Designing a minibinder against a HIT domain-containing protein

This site on a HIT domain-containing protein from the Microgenomates group posed a mixed chemical problem. An exposed strand offered backbone hydrogen bonds, while the neighbouring helical surface presented aromatic and aliphatic side chains among charged ones.

Target sequence: MEDCIFCKIVRGEIPSYKVYDDDDFMAFLDIAPLNRGHVQVIPKRHFRWVWDVPNFGDYWEVAKTVALACMKGLGANLVEFLTHGIDVEHAHIWIVPIFNDEAFIKSEERKSFSKEEMENIAEKIISKVKIPDVRS

Starting binder, 67 residues: EVEFERDGDVYIVRLVVPGGEEALIRLDVKNGSLRIQISERVLEENFDEVIDFVKKIKEDIFIPYHR

Predicted complex (target, then binder):
Amino acid sequence: MEDCIFCKIVRGEIPSYKVYDDDDFMAFLDIAPLNRGHVQVIPKRHFRWVWDVPNFGDYWEVAKTVALACMKGLGANLVEFLTHGIDVEHAHIWIVPIFNDEAFIKSEERKSFSKEEMENIAEKIISKVKIPDVRS
Amino acid sequence: EVEFERDGDVYIVRLVVPGGEEALIRLDVKNGSLRIQISERVLEENFDEVIDFVKKIKEDIFIPYHR
Repeated sequence: MEDCIFCKIVRGEIPSYKVYDDDDFMAFLDIAPLNRGHVQVIPKRHFRWVWDVPNFGDYWEVAKTVALACMKGLGANLVEFLTHGIDVEHAHIWIVPIFNDEAFIKSEERKSFSKEEMENIAEKIISKVKIPDVRS
Repeated sequence: EVEFERDGDVYIVRLVVPGGEEALIRLDVKNGSLRIQISERVLEENFDEVIDFVKKIKEDIFIPYHR
């Protein structure tokens, strides 16, 4: 889709803080995150909903890989997956790290991080990504 | 080891493993959103079981697609 923001990110037309990239899927930091290390995991092909993605199991395996990397890289004790998908009309899974004892994100408040902070967060996540054997 | 409850438009499913609750699945049928909160242990060891649940929920629940 030429006018889809996520398709533009996949094509490299819009920069992103990428933390995962394979033939079918890509993951990058949300630039208006709900929490430190909030990541979006998307299919490279354009689908409207997570439920439309044909390799559904592989999609969630990538989501697992990225979520573990977030937890290990940033020290989160819980992680939340969300399939909300209404802001951008391209399938995405949100991975939101949860620190301390919070069970769910309580606020709709978006947080802001500097470029240097975002680069550091991305580096910590990347350092813990362990590519699943089936995708390497 | 699945515990199920409903609070209005929200279905809450808990996957309980030996030693306590380790995954919470929340499905909001009003806007068709799914939330999964999970500990590192269950993510490493039991995520396939969680995703099997998601697949069943997906198949059994009519989710509005207007939003």

The starting binder paired its fourth strand with the target strand from V79 to T83 and laid its helix across the surface from target W51 to K72. All structures and outcomes here were computed from models of the interface, not measured. Each step was compared with the parent, the best design so far, and replacements were carried forward only where stated. Replacements always refer to the binder.

Step 1. I38->V, E40->K and K58->R left predicted affinity about level. In the binder's strand, V38 lost contact with target F81. In its helix, K40 traded a salt bridge with target K72 for a backbone hydrogen bond to target N77, and R58 hydrogen-bonded to the backbone of target W51 and V53. Gains and losses may have cancelled.

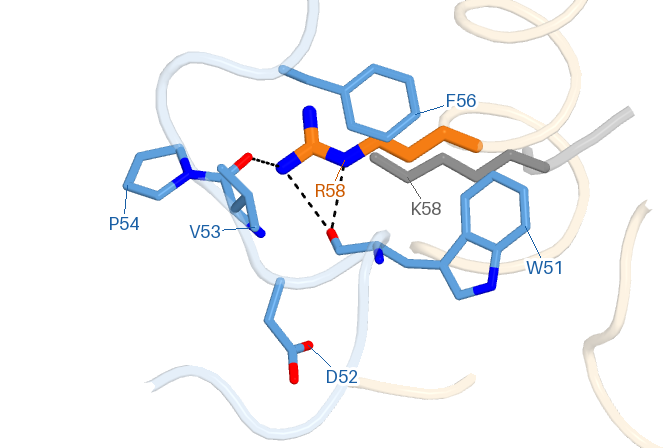
K58->R beside target W51, V53 and F56, with the old side chain gray, the new one orange and target residues blue. These views use one predicted model apiece and draw its polar contacts as dashes; some don't hold up in repeat predictions, and the text doesn't count them.

Step 2. With I36->T, L43->K and E44->D, predicted binding was far weaker. Threonine kept the strand pairing but lost target W60, and both helix positions disengaged. Binder L43 had nestled against target K64, A67, L68 and F81, a largely nonpolar patch probably ill suited to lysine, although no single replacement was isolated.

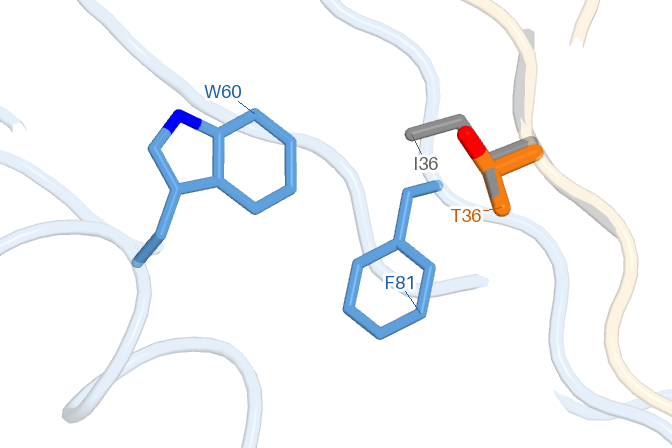
I36->T with target W60 and F81.

Step 3. F47->R made predicted affinity fall sharply. The ring had reached from the binder's helix to target W60, K64 and F81, whereas arginine touched only K64. A charged group was probably a poor substitute beside two aromatic residues.

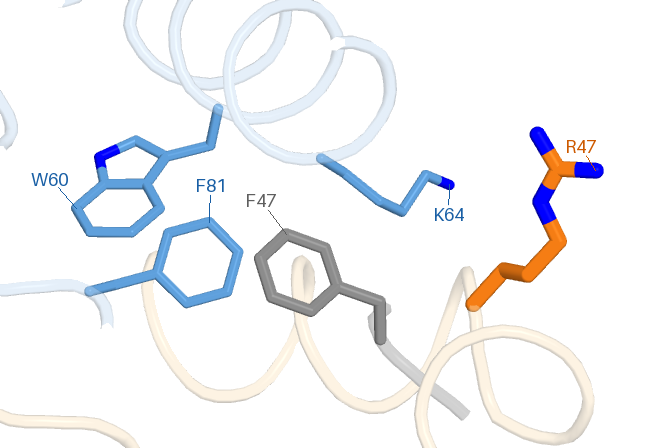
F47->R near target W60, K64 and F81.

Step 4. After E44->R, predicted binding was essentially unchanged. This helix position gave up its salt bridge with target K72 and only grazed target K64 and L68, suggesting that the bridge contributed little.

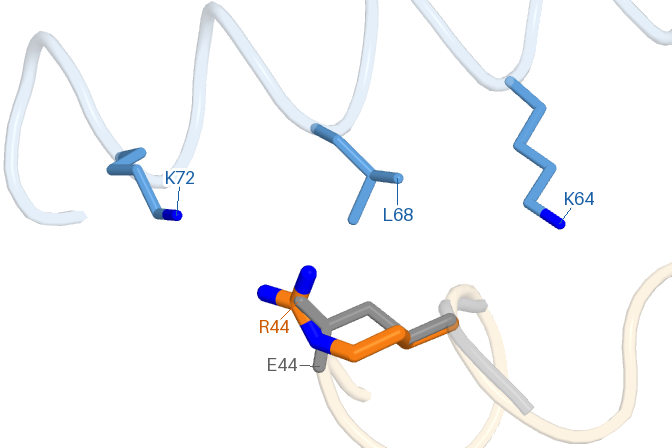
E44->R beside target K64, L68 and K72.

Step 5. Q37->R, I38->V and E40->R made predicted affinity rise, and all three entered the parent. Binder position 37 shifted from target F104 to E80 and I98, bringing positive charge near an acid. Valine kept the strand pairing but lost target F81. Binder R40 lay against target M71 and K72 and gained a backbone hydrogen bond to target N77. Their contributions could not be separated.

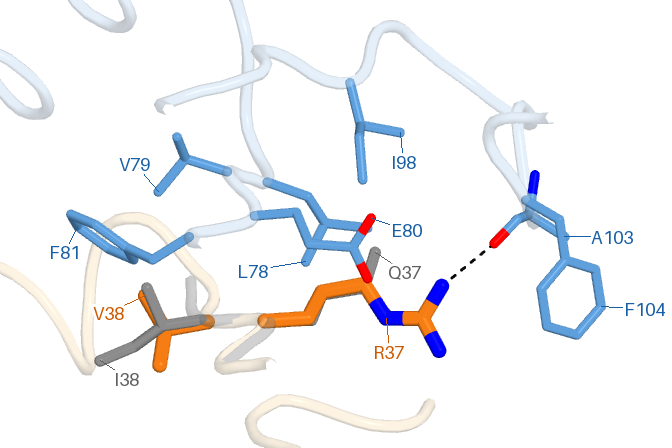
Q37->R and I38->V with target V79, E80, F81, I98 and F104.

Step 6. G32->R left predicted affinity much the same. Early in the binder's fourth strand, the glycine backbone had hydrogen-bonded to target W51 and T83. Arginine kept only the first bond and added no steady contact of its own.

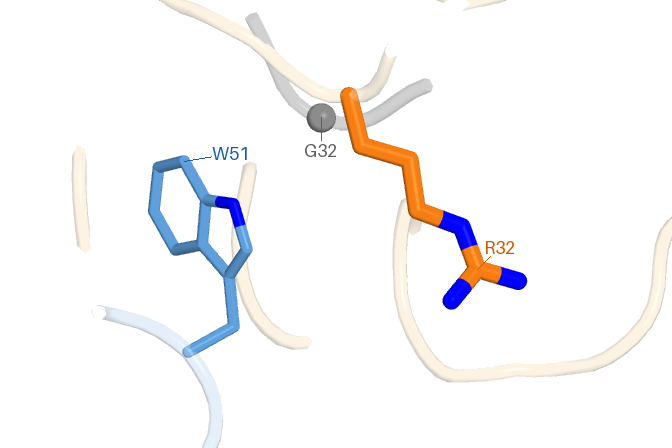
G32->R beside target W51.

Step 7. With K58->R, predicted binding was stronger, and this design became the parent. Lysine had rested against target W51. Arginine also reached target F56 and hydrogen-bonded to the backbone of target W51. Its flat guanidinium group can both lie against rings and donate hydrogen bonds, which plausibly explained the gain. The different background in step 1 may have masked this benefit.

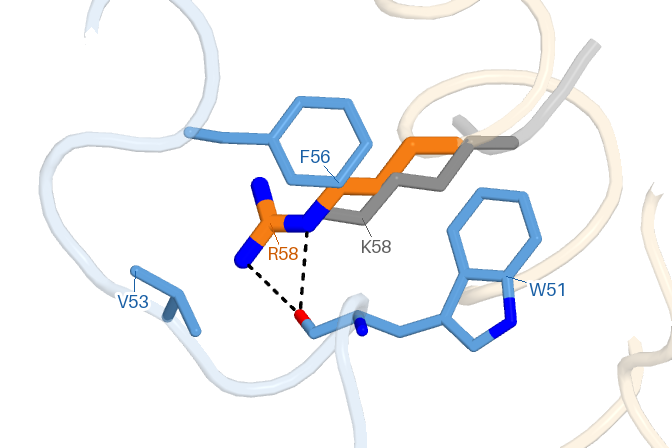
K58->R with target W51, V53 and F56.

Step 8. R40->I made predicted affinity fall. At the start of the binder's helix, isoleucine preserved the contacts with target M71, K72 and N77, so these did not explain the result. Losses elsewhere, including the salt bridge from binder D48 to target K64, may have contributed.

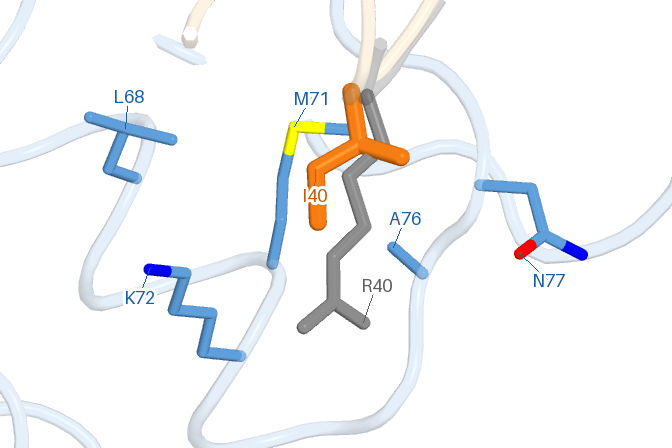
R40->I near target M71, K72 and N77.

Step 9. G32->R, I36->L and K56->I gave weaker predicted binding. Arginine leaned on target W49 and W51 but lost the hydrogen bond to target T83, while leucine no longer met target W60. Binder position 56 had no lasting contact before or after, making the two strand replacements the likelier causes.

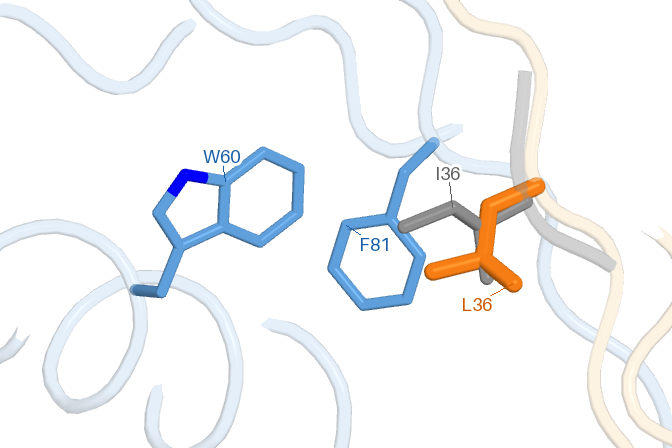
I36->L with target W60 and F81.

Step 10. After V54->L, predicted affinity fell steeply. Both side chains reached from the binder's helix to target F56 and W60, so the contacts offered no clear explanation. The larger leucine may have crowded the space beside those rings.

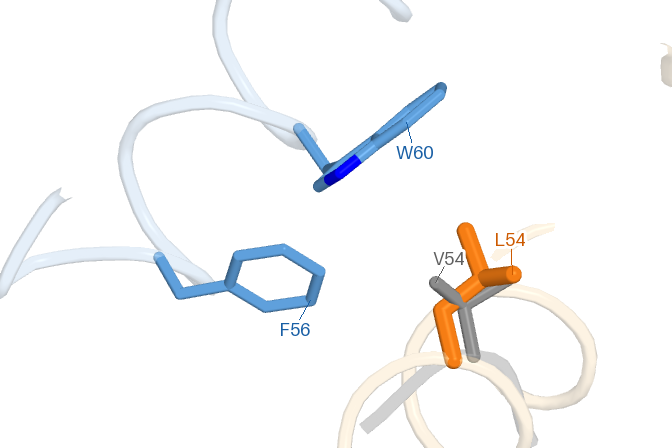
V54->L beside target F56 and W60.

Step 11. With R35->I, R40->L and P64->A, predicted binding was weaker. Binder strand position 35 kept target L82 but lost its salt bridge with target E80. Leucine retained arginine's partners, and alanine, like proline, had none. The missing charge pair was a plausible cost, though step 8 suggested that replacing binder R40 could also matter.

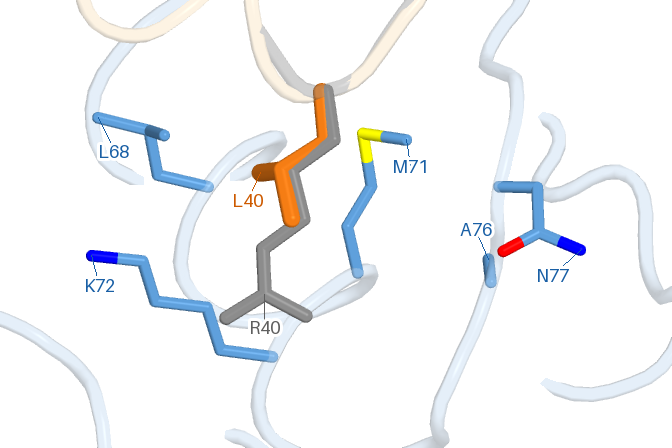
R40->L near target M71, K72 and N77.

Step 12. I36->L alone made predicted affinity fall. Leucine stayed paired with target F81 but lost target W60, and nearby binder L34 stopped packing against target W60 and T83. Because leucine and isoleucine are isomers, the difference probably lay in where the side chain branched.

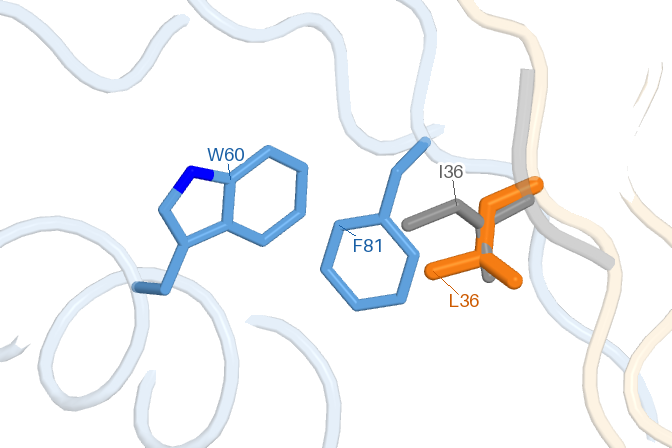
I36->L beside target W60 and F81.

Step 13. G32->I, R37->I and L43->W produced much weaker predicted binding. The first replacement removed hydrogen bonds to target W51 and T83. The second removed a salt bridge with target E80 and a hydrogen bond to the backbone of target A103. Tryptophan lost target A67, L68 and M71, perhaps being too bulky to settle where leucine had. Any of these could have contributed.

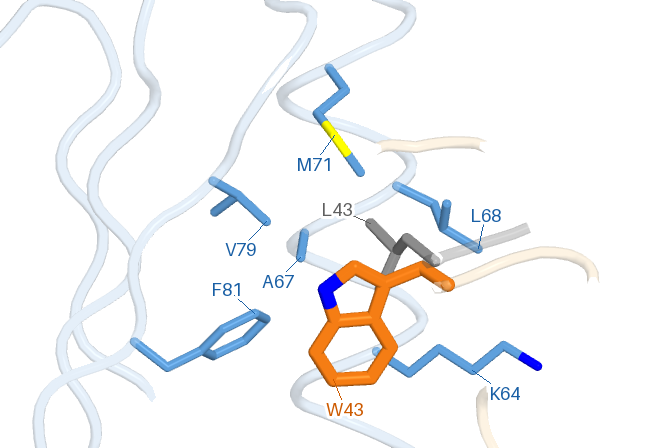
L43->W among target K64, A67, L68, M71 and F81.

Step 14. When G32->R was tried on the parent carrying R58, predicted affinity fell. Arginine touched target W49 but lost the hydrogen bond to target T83, and binder L27 parted from target W51. The same replacement had been neutral in step 6, so its cost apparently depended on the surrounding design.

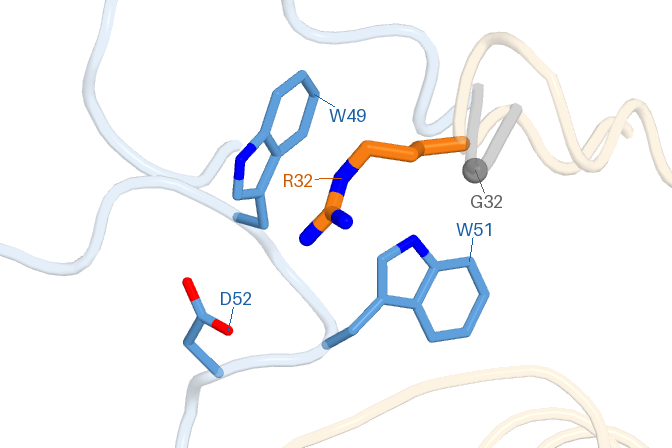
G32->R with target W49, W51 and D52.

Step 15. Following G32->S, I36->V and F47->Q, predicted binding was far weaker. Serine lost both of glycine's hydrogen bonds, and valine fell short of target W60. Glutamine hydrogen-bonded to target K64 but gave up target F81. The new polar contact seemingly could not offset the combined losses.

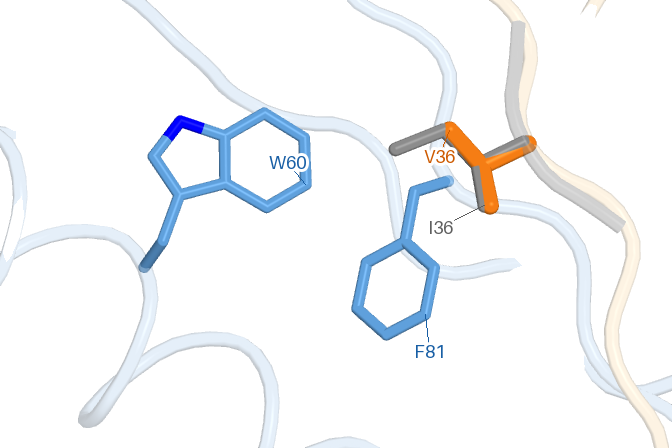
I36->V near target W60 and F81.

Step 16. S33->A, R35->A and I36->L brought a large fall in predicted affinity. Along the binder's strand, A33 still touched target H84, but A35 lost the salt bridge with target E80 and L36 lost target W60. The fall exceeded that from I36->L alone, suggesting an added cost from one or both alanines.

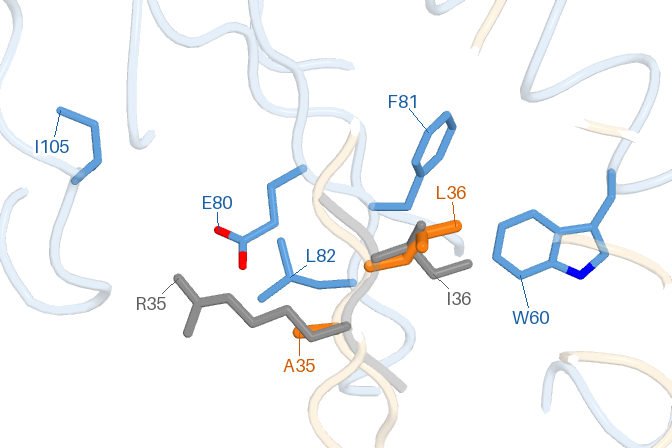
I36->L and R35->A with target W60, E80, F81 and L82.

Step 17. With F47->Y, predicted binding was weaker. Tyrosine kept target K64 and F81, and added both packing against target W60 and a hydrogen bond to its backbone. Those contacts did not explain the decline. Burying a hydroxyl may have been costly, and binder L34 also lost packing against target W60 and T83.

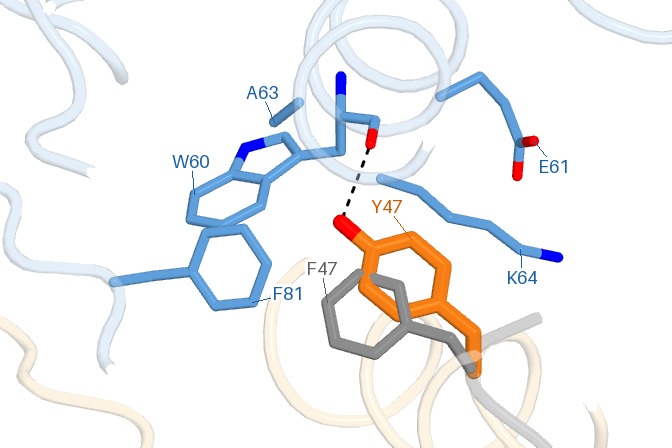
F47->Y beside target W60, K64 and F81.

Step 18. R35->I, I36->L and R40->L made predicted affinity fall sharply. Binder I35 gained target F104 but forfeited the salt bridge with target E80, binder L36 again lost target W60, and binder L40 kept arginine's contacts. The costs seen in steps 11 and 12 appeared to accumulate.

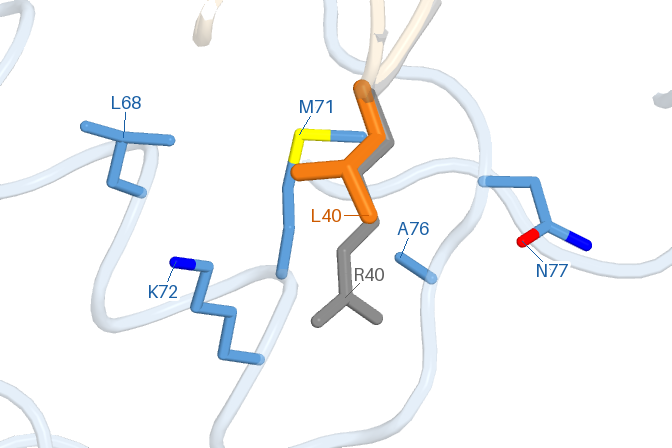
R40->L with target M71, K72 and N77.

The best design overall came from step 7 and carried Q37->R, I38->V, E40->R and K58->R. Its predicted binding was far stronger than that of the starting binder, and its interface was modelled with confidence.

Final sequence: EVEFERDGDVYIVRLVVPGGEEALIRLDVKNGSLRIRVSRRVLEENFDEVIDFVKKIREDIFIPYHR

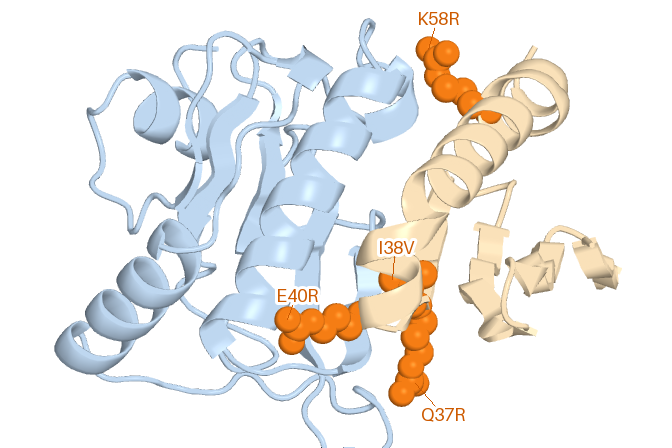
The final complex, with the target pale blue, the binder pale orange and side chains differing from the start as orange spheres.

The predictions favored a binder whose backbone paired with target T83, F81, V79 and N77 through positions 34, 36, 38 and 40. Beside this pairing lay a closely fitted nonpolar surface: binder L34 and I36 against target W60, binder L43 and F47 against target F81, and binder V54 against target F56 and W60. Around it, the predictions favored arginine, most clearly at binder position 58 beside target W51 and F56, and also at position 40. Arginines at binder positions 35 and 37 complemented target E80, though that evidence came only from combined replacements.

The predictions argued against polar or charged side chains at binder positions 36, 43 and 47, and against extra bulk at 54 and possibly 43. Glycine remained the safest choice at 32, while 44 tolerated a charge reversal. Even the conservative I36->L, V54->L and F47->Y weakened predicted binding, so the nonpolar surface appeared to need a precise shape as well as hydrophobic chemistry.